Student: The target is the ribosomal silencing factor RsfS from a Hydrogenedentes bacterium: MLRIGTIAADYKAIDLRAYDVRDLTLIADSFVICSAASEPQFKAIANGIRDRMKKAGVRLLRSEGEPRGGWRVLDYGIVIVHIFREEARAFYDLDGLWGDAPAIDLGSSEKPER

The starting minibinder is: SVFDEIREVLRERVDEIERENRLLSGYSGELSDGYELRFMIYRFRDGRFVVSRAGVEIDGEEVLAENVSSRDPDEFVDEIVEKMRDEIEEILS

All structures and binding effects here are computational predictions, not experimental measurements.

What happens when the binder's Arg38 is changed to Ile?

Tutor: Predicted binding is far weaker. Arg38, on the binder's second strand, forms a salt bridge with the target's Glu87 and lies against its Phe91 and Tyr92. Ile is short and uncharged, so it cannot make that bridge. The mutant has no reliably modelled placement, leaving its contacts unknown.

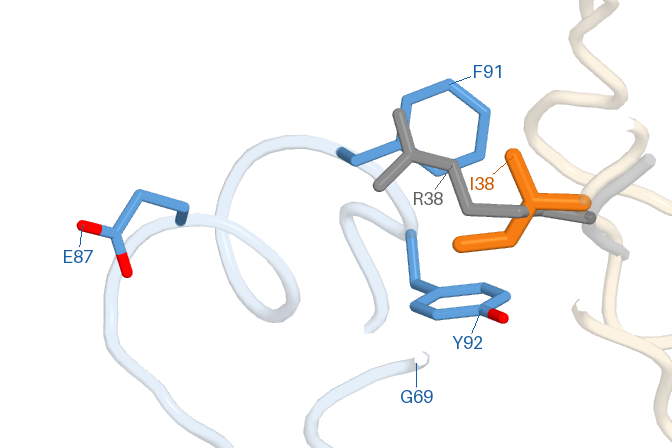
Arg38 to Ile near the target's Glu87, Phe91 and Tyr92, with the old side chain gray, the new one orange and target residues blue. Dashes in these pictures mark polar contacts in a single prediction; a bond that most other predictions lack is treated as absent in the text.

Student: What about Phe44 to Val, on the same strand?

Tutor: This replacement is predicted to improve binding. Val touches the target's Trp98 just as Phe does, and the binder's Val50 now reaches the target's Leu97. The smaller side chain may let these hydrophobic surfaces settle together. The mutant becomes the current lead.

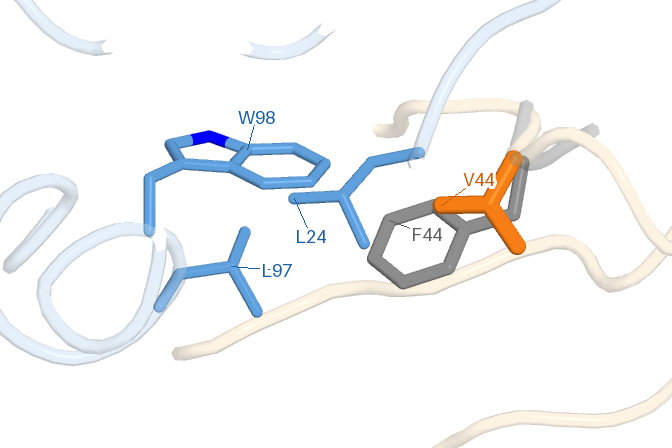
Phe44 to Val, with the target's Leu24, Leu97 and Trp98.

Student: And Tyr42 to Trp in that lead?

Tutor: It scores far below the current lead. Tyr42, also on the second strand, nestles among the target's Phe31, Leu94, Leu97 and Trp98 and hydrogen-bonds to its His82. Trp touches all of these but lacks that bond, and the binder's Tyr27 loses a backbone hydrogen bond to the target's Tyr92. The larger ring may push the partners out of alignment.

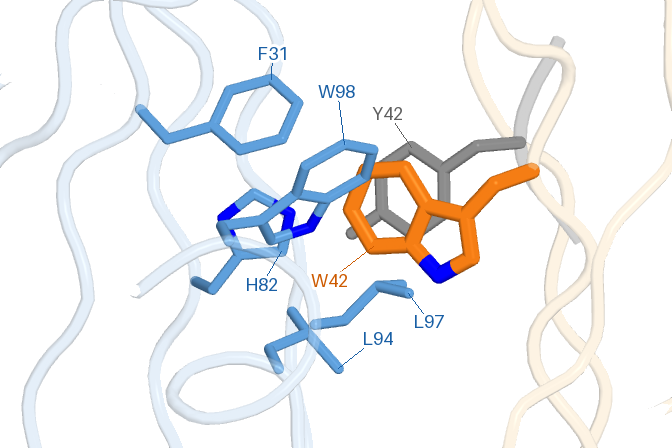
Tyr42 to Trp among the target's Phe31, His82, Leu94, Leu97 and Trp98.

Student: How does Leu23 to Phe fare?

Tutor: The mutant is expected to be a weaker binder. Leu23, in the loop before the binder's first strand, rests against the target's Thr25, Phe31 and Ile80. Phe keeps those contacts and adds the target's Trp98, while the binder's Val50 leaves Leu97. A rigid ring may be awkward here, though the contacts give no clear cause.

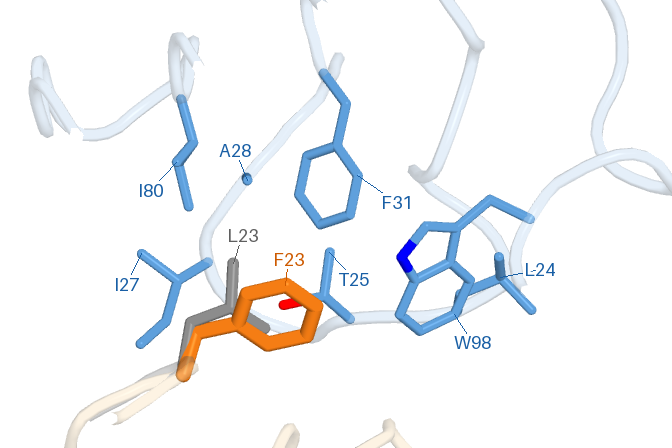
Leu23 to Phe near the target's Thr25, Phe31, Ile80 and Trp98.

Student: What does Met40 to Trp do?

Tutor: By the model, it is much less likely to bind. In the current lead, Met40 extends from the second strand to the target's Trp71, Tyr92 and Leu94. No trustworthy arrangement emerges for the mutant. Flexible Met can adapt to those bulky neighbors, whereas Trp probably lacks room.

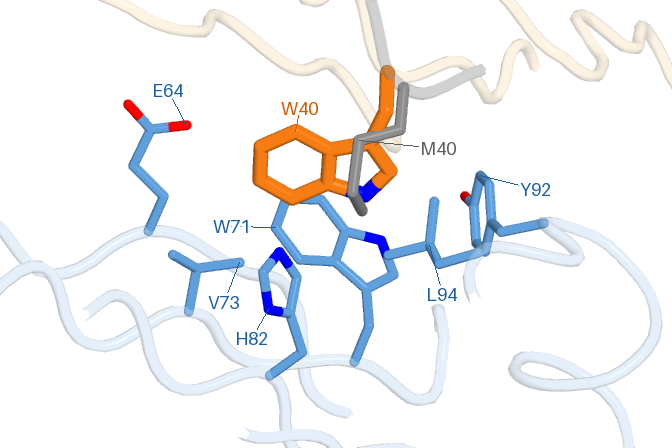
Met40 to Trp near the target's Trp71, Tyr92 and Leu94.

Student: Suppose Arg53 is changed to Lys?

Tutor: Predicted binding is about the same, so the lead keeps Arg. From the binder's fourth strand, Arg53 hydrogen-bonds to the backbone of the target's Ala90 and Phe91 and leans on Phe91. Lys retains only the Phe91 packing, and the binder's Val50 again leaves Leu97. Neither those bonds nor the Val50 contact appears essential.

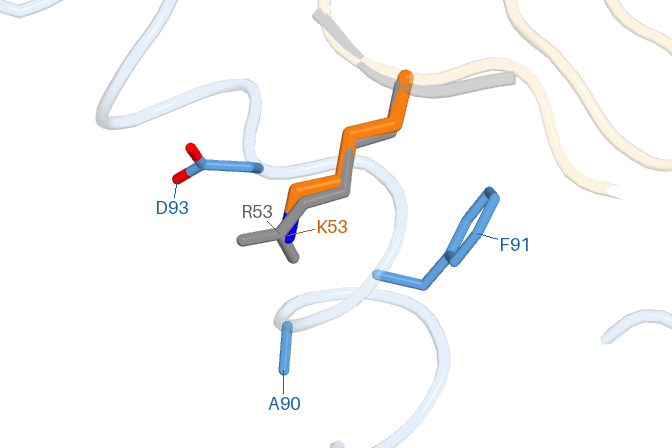
Arg53 to Lys beside the target's Ala90 and Phe91.

Student: How about Arg38 to Leu?

Tutor: This is predicted to impair binding severely. Leu still meets the target's Phe91 and Tyr92, but the Glu87 salt bridge is gone. The binder's Gly26 and Arg45 also lose hydrogen bonds, to the target's Glu64 and Thr25 respectively. Hydrophobic contact alone seems unable to replace the charge pair.

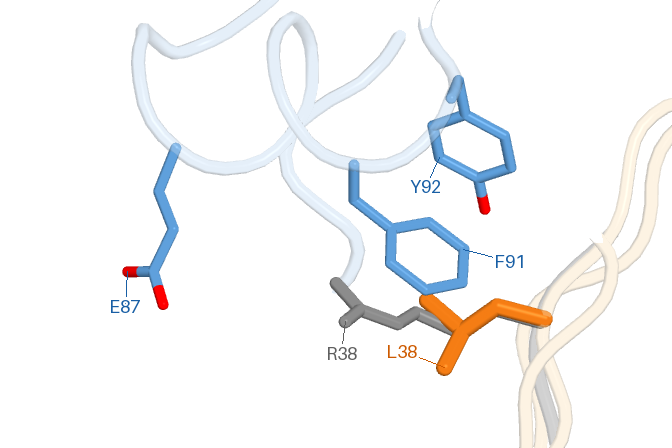
Arg38 to Leu, with the target's Glu87, Phe91 and Tyr92.

Student: What comes of Tyr42 to Ala?

Tutor: Predicted binding is much weaker. Of Tyr's target partners, Ala reaches only Trp98. The binder's Leu24 also parts from the target's Val73, and its Val44 from Trp98, although its Arg45 gains a contact with the target's Asp23. Removing the ring probably leaves a hydrophobic pocket mostly empty.

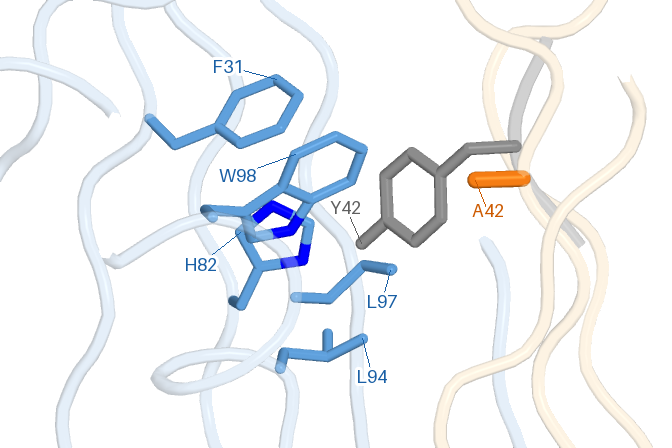
Tyr42 to Ala amid the target's Phe31, His82, Leu94, Leu97 and Trp98.

Student: And Gly55 to Ser?

Tutor: The mutant scores far below the current lead. Gly55, on the fourth strand, only grazes the target's Phe91. Ser presses against that ring, while the binder's Glu62 loses contact with it and Arg38 separates from the target's Tyr92. Glycine's lack of a side chain may leave space that Phe91 needs.

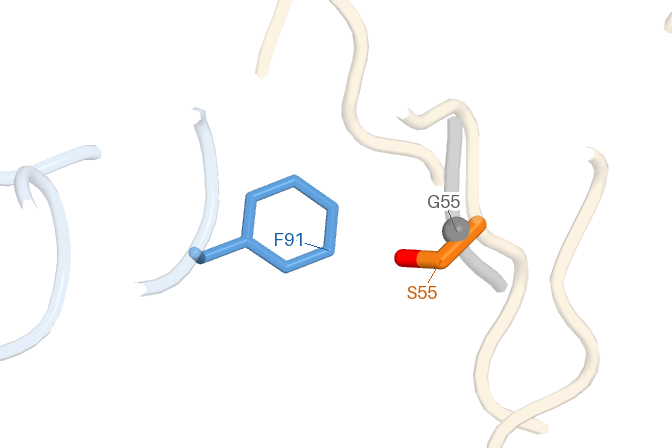
Gly55 to Ser next to the target's Phe91.

Student: What is the effect of Leu23 to Met?

Tutor: It scores about level with the current lead, which stays unchanged. Met touches the same target residues as Leu, namely Thr25, Phe31 and Ile80, and the binder's Leu24 gains a contact with Ile80. These similarly sized hydrophobic side chains seem interchangeable here.

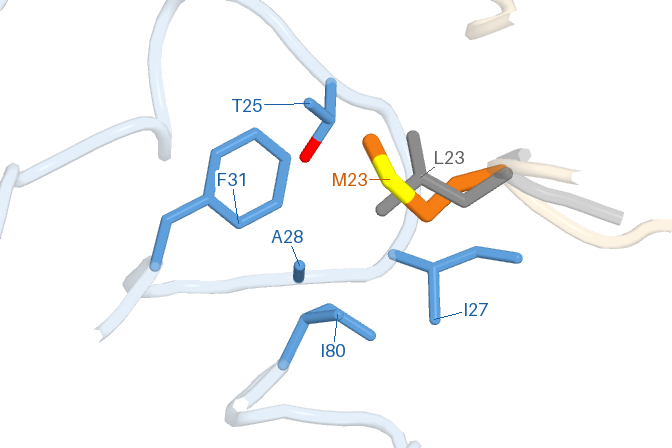
Leu23 to Met near the target's Thr25, Phe31 and Ile80.

Student: And Leu23 to Glu?

Tutor: Predicted binding is stronger, and this mutant becomes the current lead. Glu gives up the target's Phe31 but hydrogen-bonds to its Thr25 and to the backbone of Ile27 and Ala28, while touching Ile27 and Ile80. A carboxylate can accept hydrogen bonds from this target loop, which Leu, Phe and Met are poorly equipped to do. The binder's Leu24 also reaches Ile80, but it does so with Met too, so the new bonds are the likelier cause.

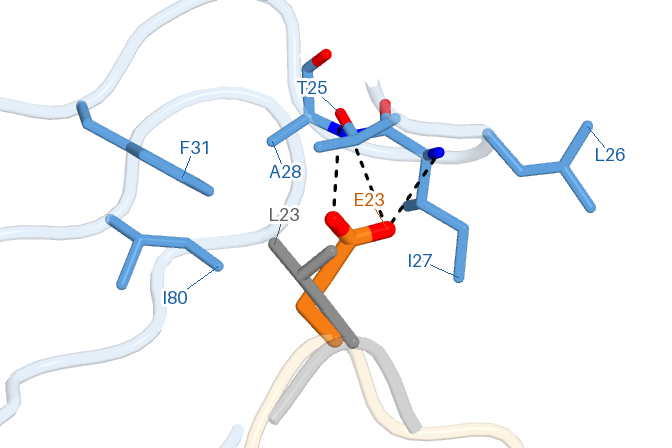
Leu23 to Glu, with the target's Thr25, Ile27, Ala28 and Ile80.

Student: What does Ser52 to Arg do in that lead?

Tutor: The mutant is expected to be a stronger binder. Ser52, in a loop just before the fourth strand, touches the target's Leu97. Arg keeps that contact and extends to the target's Asp93, forming a salt bridge that plausibly explains the gain. The current lead now carries Arg52 along with Glu23 and Val44.

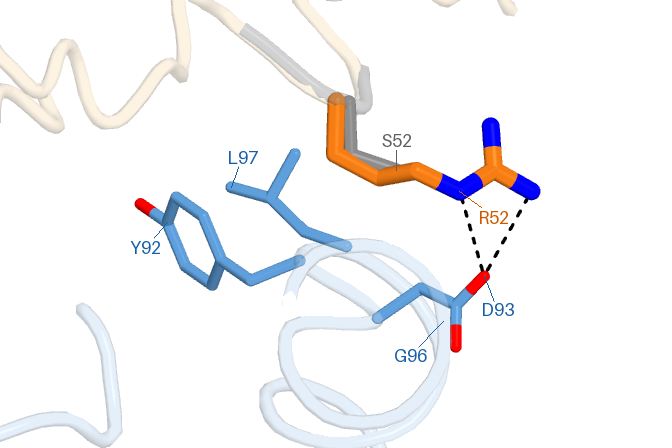
Ser52 to Arg beside the target's Asp93 and Leu97.

Student: How does Arg38 to His compare?

Tutor: It is far less likely to bind, by the model. His preserves the contacts with the target's Phe91 and Tyr92 but, being shorter and mostly neutral, makes no bridge to Glu87. Hydrogen bonds also vanish from the binder's Glu23, Tyr27 and Ser28 to the target's Thr25, Tyr92 and Trp71 respectively. Together with Ile and Leu, this suggests that Arg's reach and charge help hold the wider interface in place.

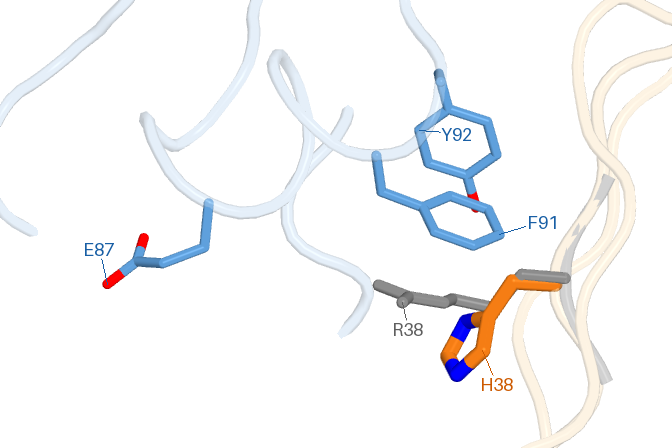
Arg38 to His near the target's Glu87, Phe91 and Tyr92.

Student: What about Tyr42 to Ile?

Tutor: That replacement is predicted to impair binding. Ile reaches the target's Leu97 and Trp98 but misses Phe31, His82 and Leu94. The binder's Val44 loses Trp98, while its Glu23 adds a hydrogen bond to the backbone of the target's Leu26. Ile apparently fills only part of the pocket.

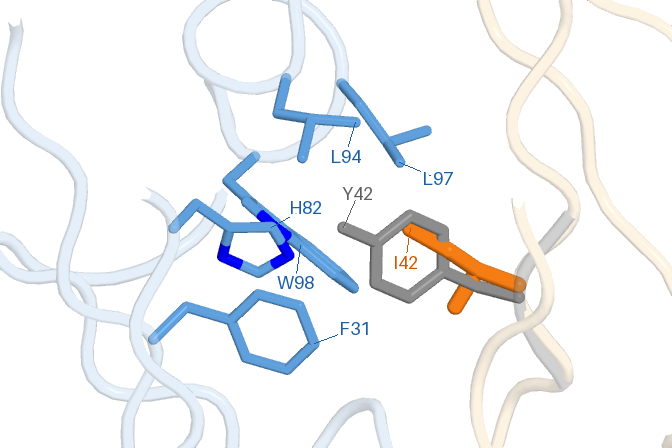
Tyr42 to Ile, with the target's Phe31, His82, Leu94, Leu97 and Trp98.

Student: And Arg52 to Asp?

Tutor: Predicted binding is far weaker. Asp still touches the target's Asp93 and Leu97, but the salt bridge gives way to neighboring negative charges, which probably repel. Across Arg, Ser and Asp, the predictions follow the charge, favoring positive and penalizing negative.

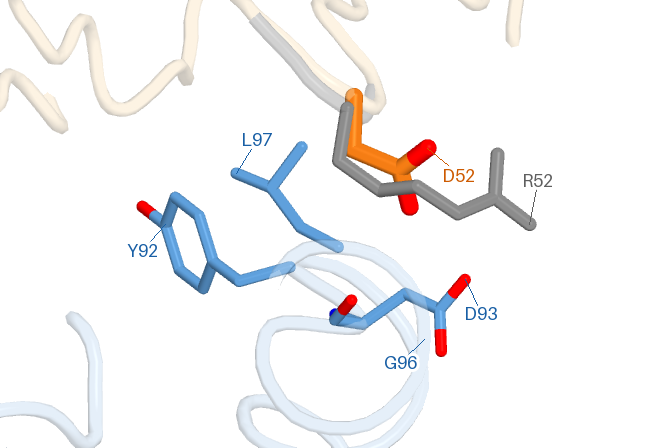
Arg52 to Asp next to the target's Asp93 and Leu97.

Student: What happens with Tyr42 to Phe?

Tutor: It scores about the same as the current lead, so Tyr stays. Phe touches all of Tyr's target partners without the His82 hydrogen bond, and the binder's Met40 loses a contact with the target's Phe84. The hydroxyl therefore seems dispensable, suggesting that Trp, Ala and Ile suffer mainly from their size and shape.

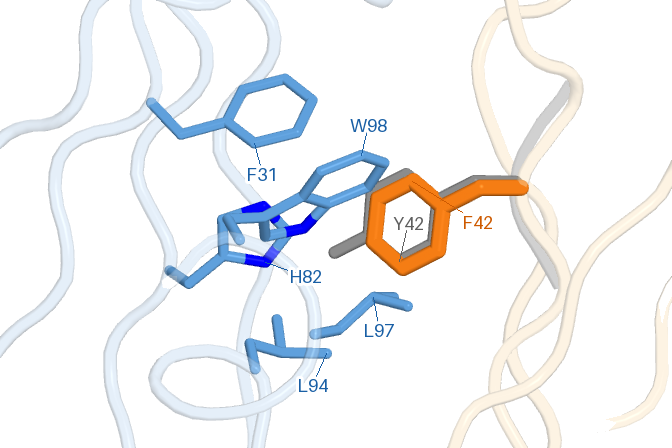
Tyr42 to Phe among the target's Phe31, His82, Leu94, Leu97 and Trp98.

Student: Which design is best overall?

Tutor: The one combining Phe44 to Val, Leu23 to Glu and Ser52 to Arg. It scores far above the starting design, and its interface is predicted with confidence. Its sequence is: SVFDEIREVLRERVDEIERENRELSGYSGELSDGYELRFMIYRVRDGRFVVRRAGVEIDGEEVLAENVSSRDPDEFVDEIVEKMRDEIEEILS

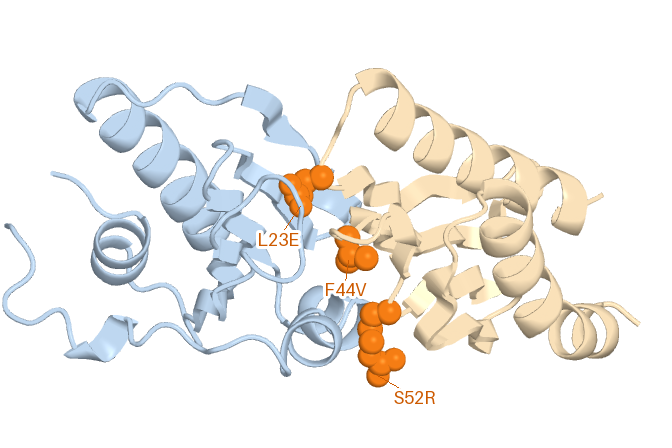
The whole final complex, with the target pale blue, the binder pale orange and side chains that differ from the start as orange spheres.

Student: So what does this target want from a binder?

Tutor: The predictions favor a fitted hydrophobic center with polar anchors around it. At binder position 42, they prefer Tyr or Phe for the pocket lined by the target's Phe31, Leu94, Leu97 and Trp98. Nearby they favor flexible Met40 against the target's Trp71 and Tyr92, compact Val44 against its Trp98, and Gly55 leaving room for its Phe91.

The favored anchors are the binder's Arg38 paired with the target's Glu87, Arg52 paired with its Asp93, and Glu23 hydrogen-bonded to its loop from Thr25 to Ala28. Binder position 53 accepts Arg or Lys.

On the binder, the predictions argue against trading Arg38 for Ile, Leu or His, placing a negative charge at 52, shrinking or enlarging the ring at 42, and adding bulk at 40 or 55 or an aromatic ring at 23.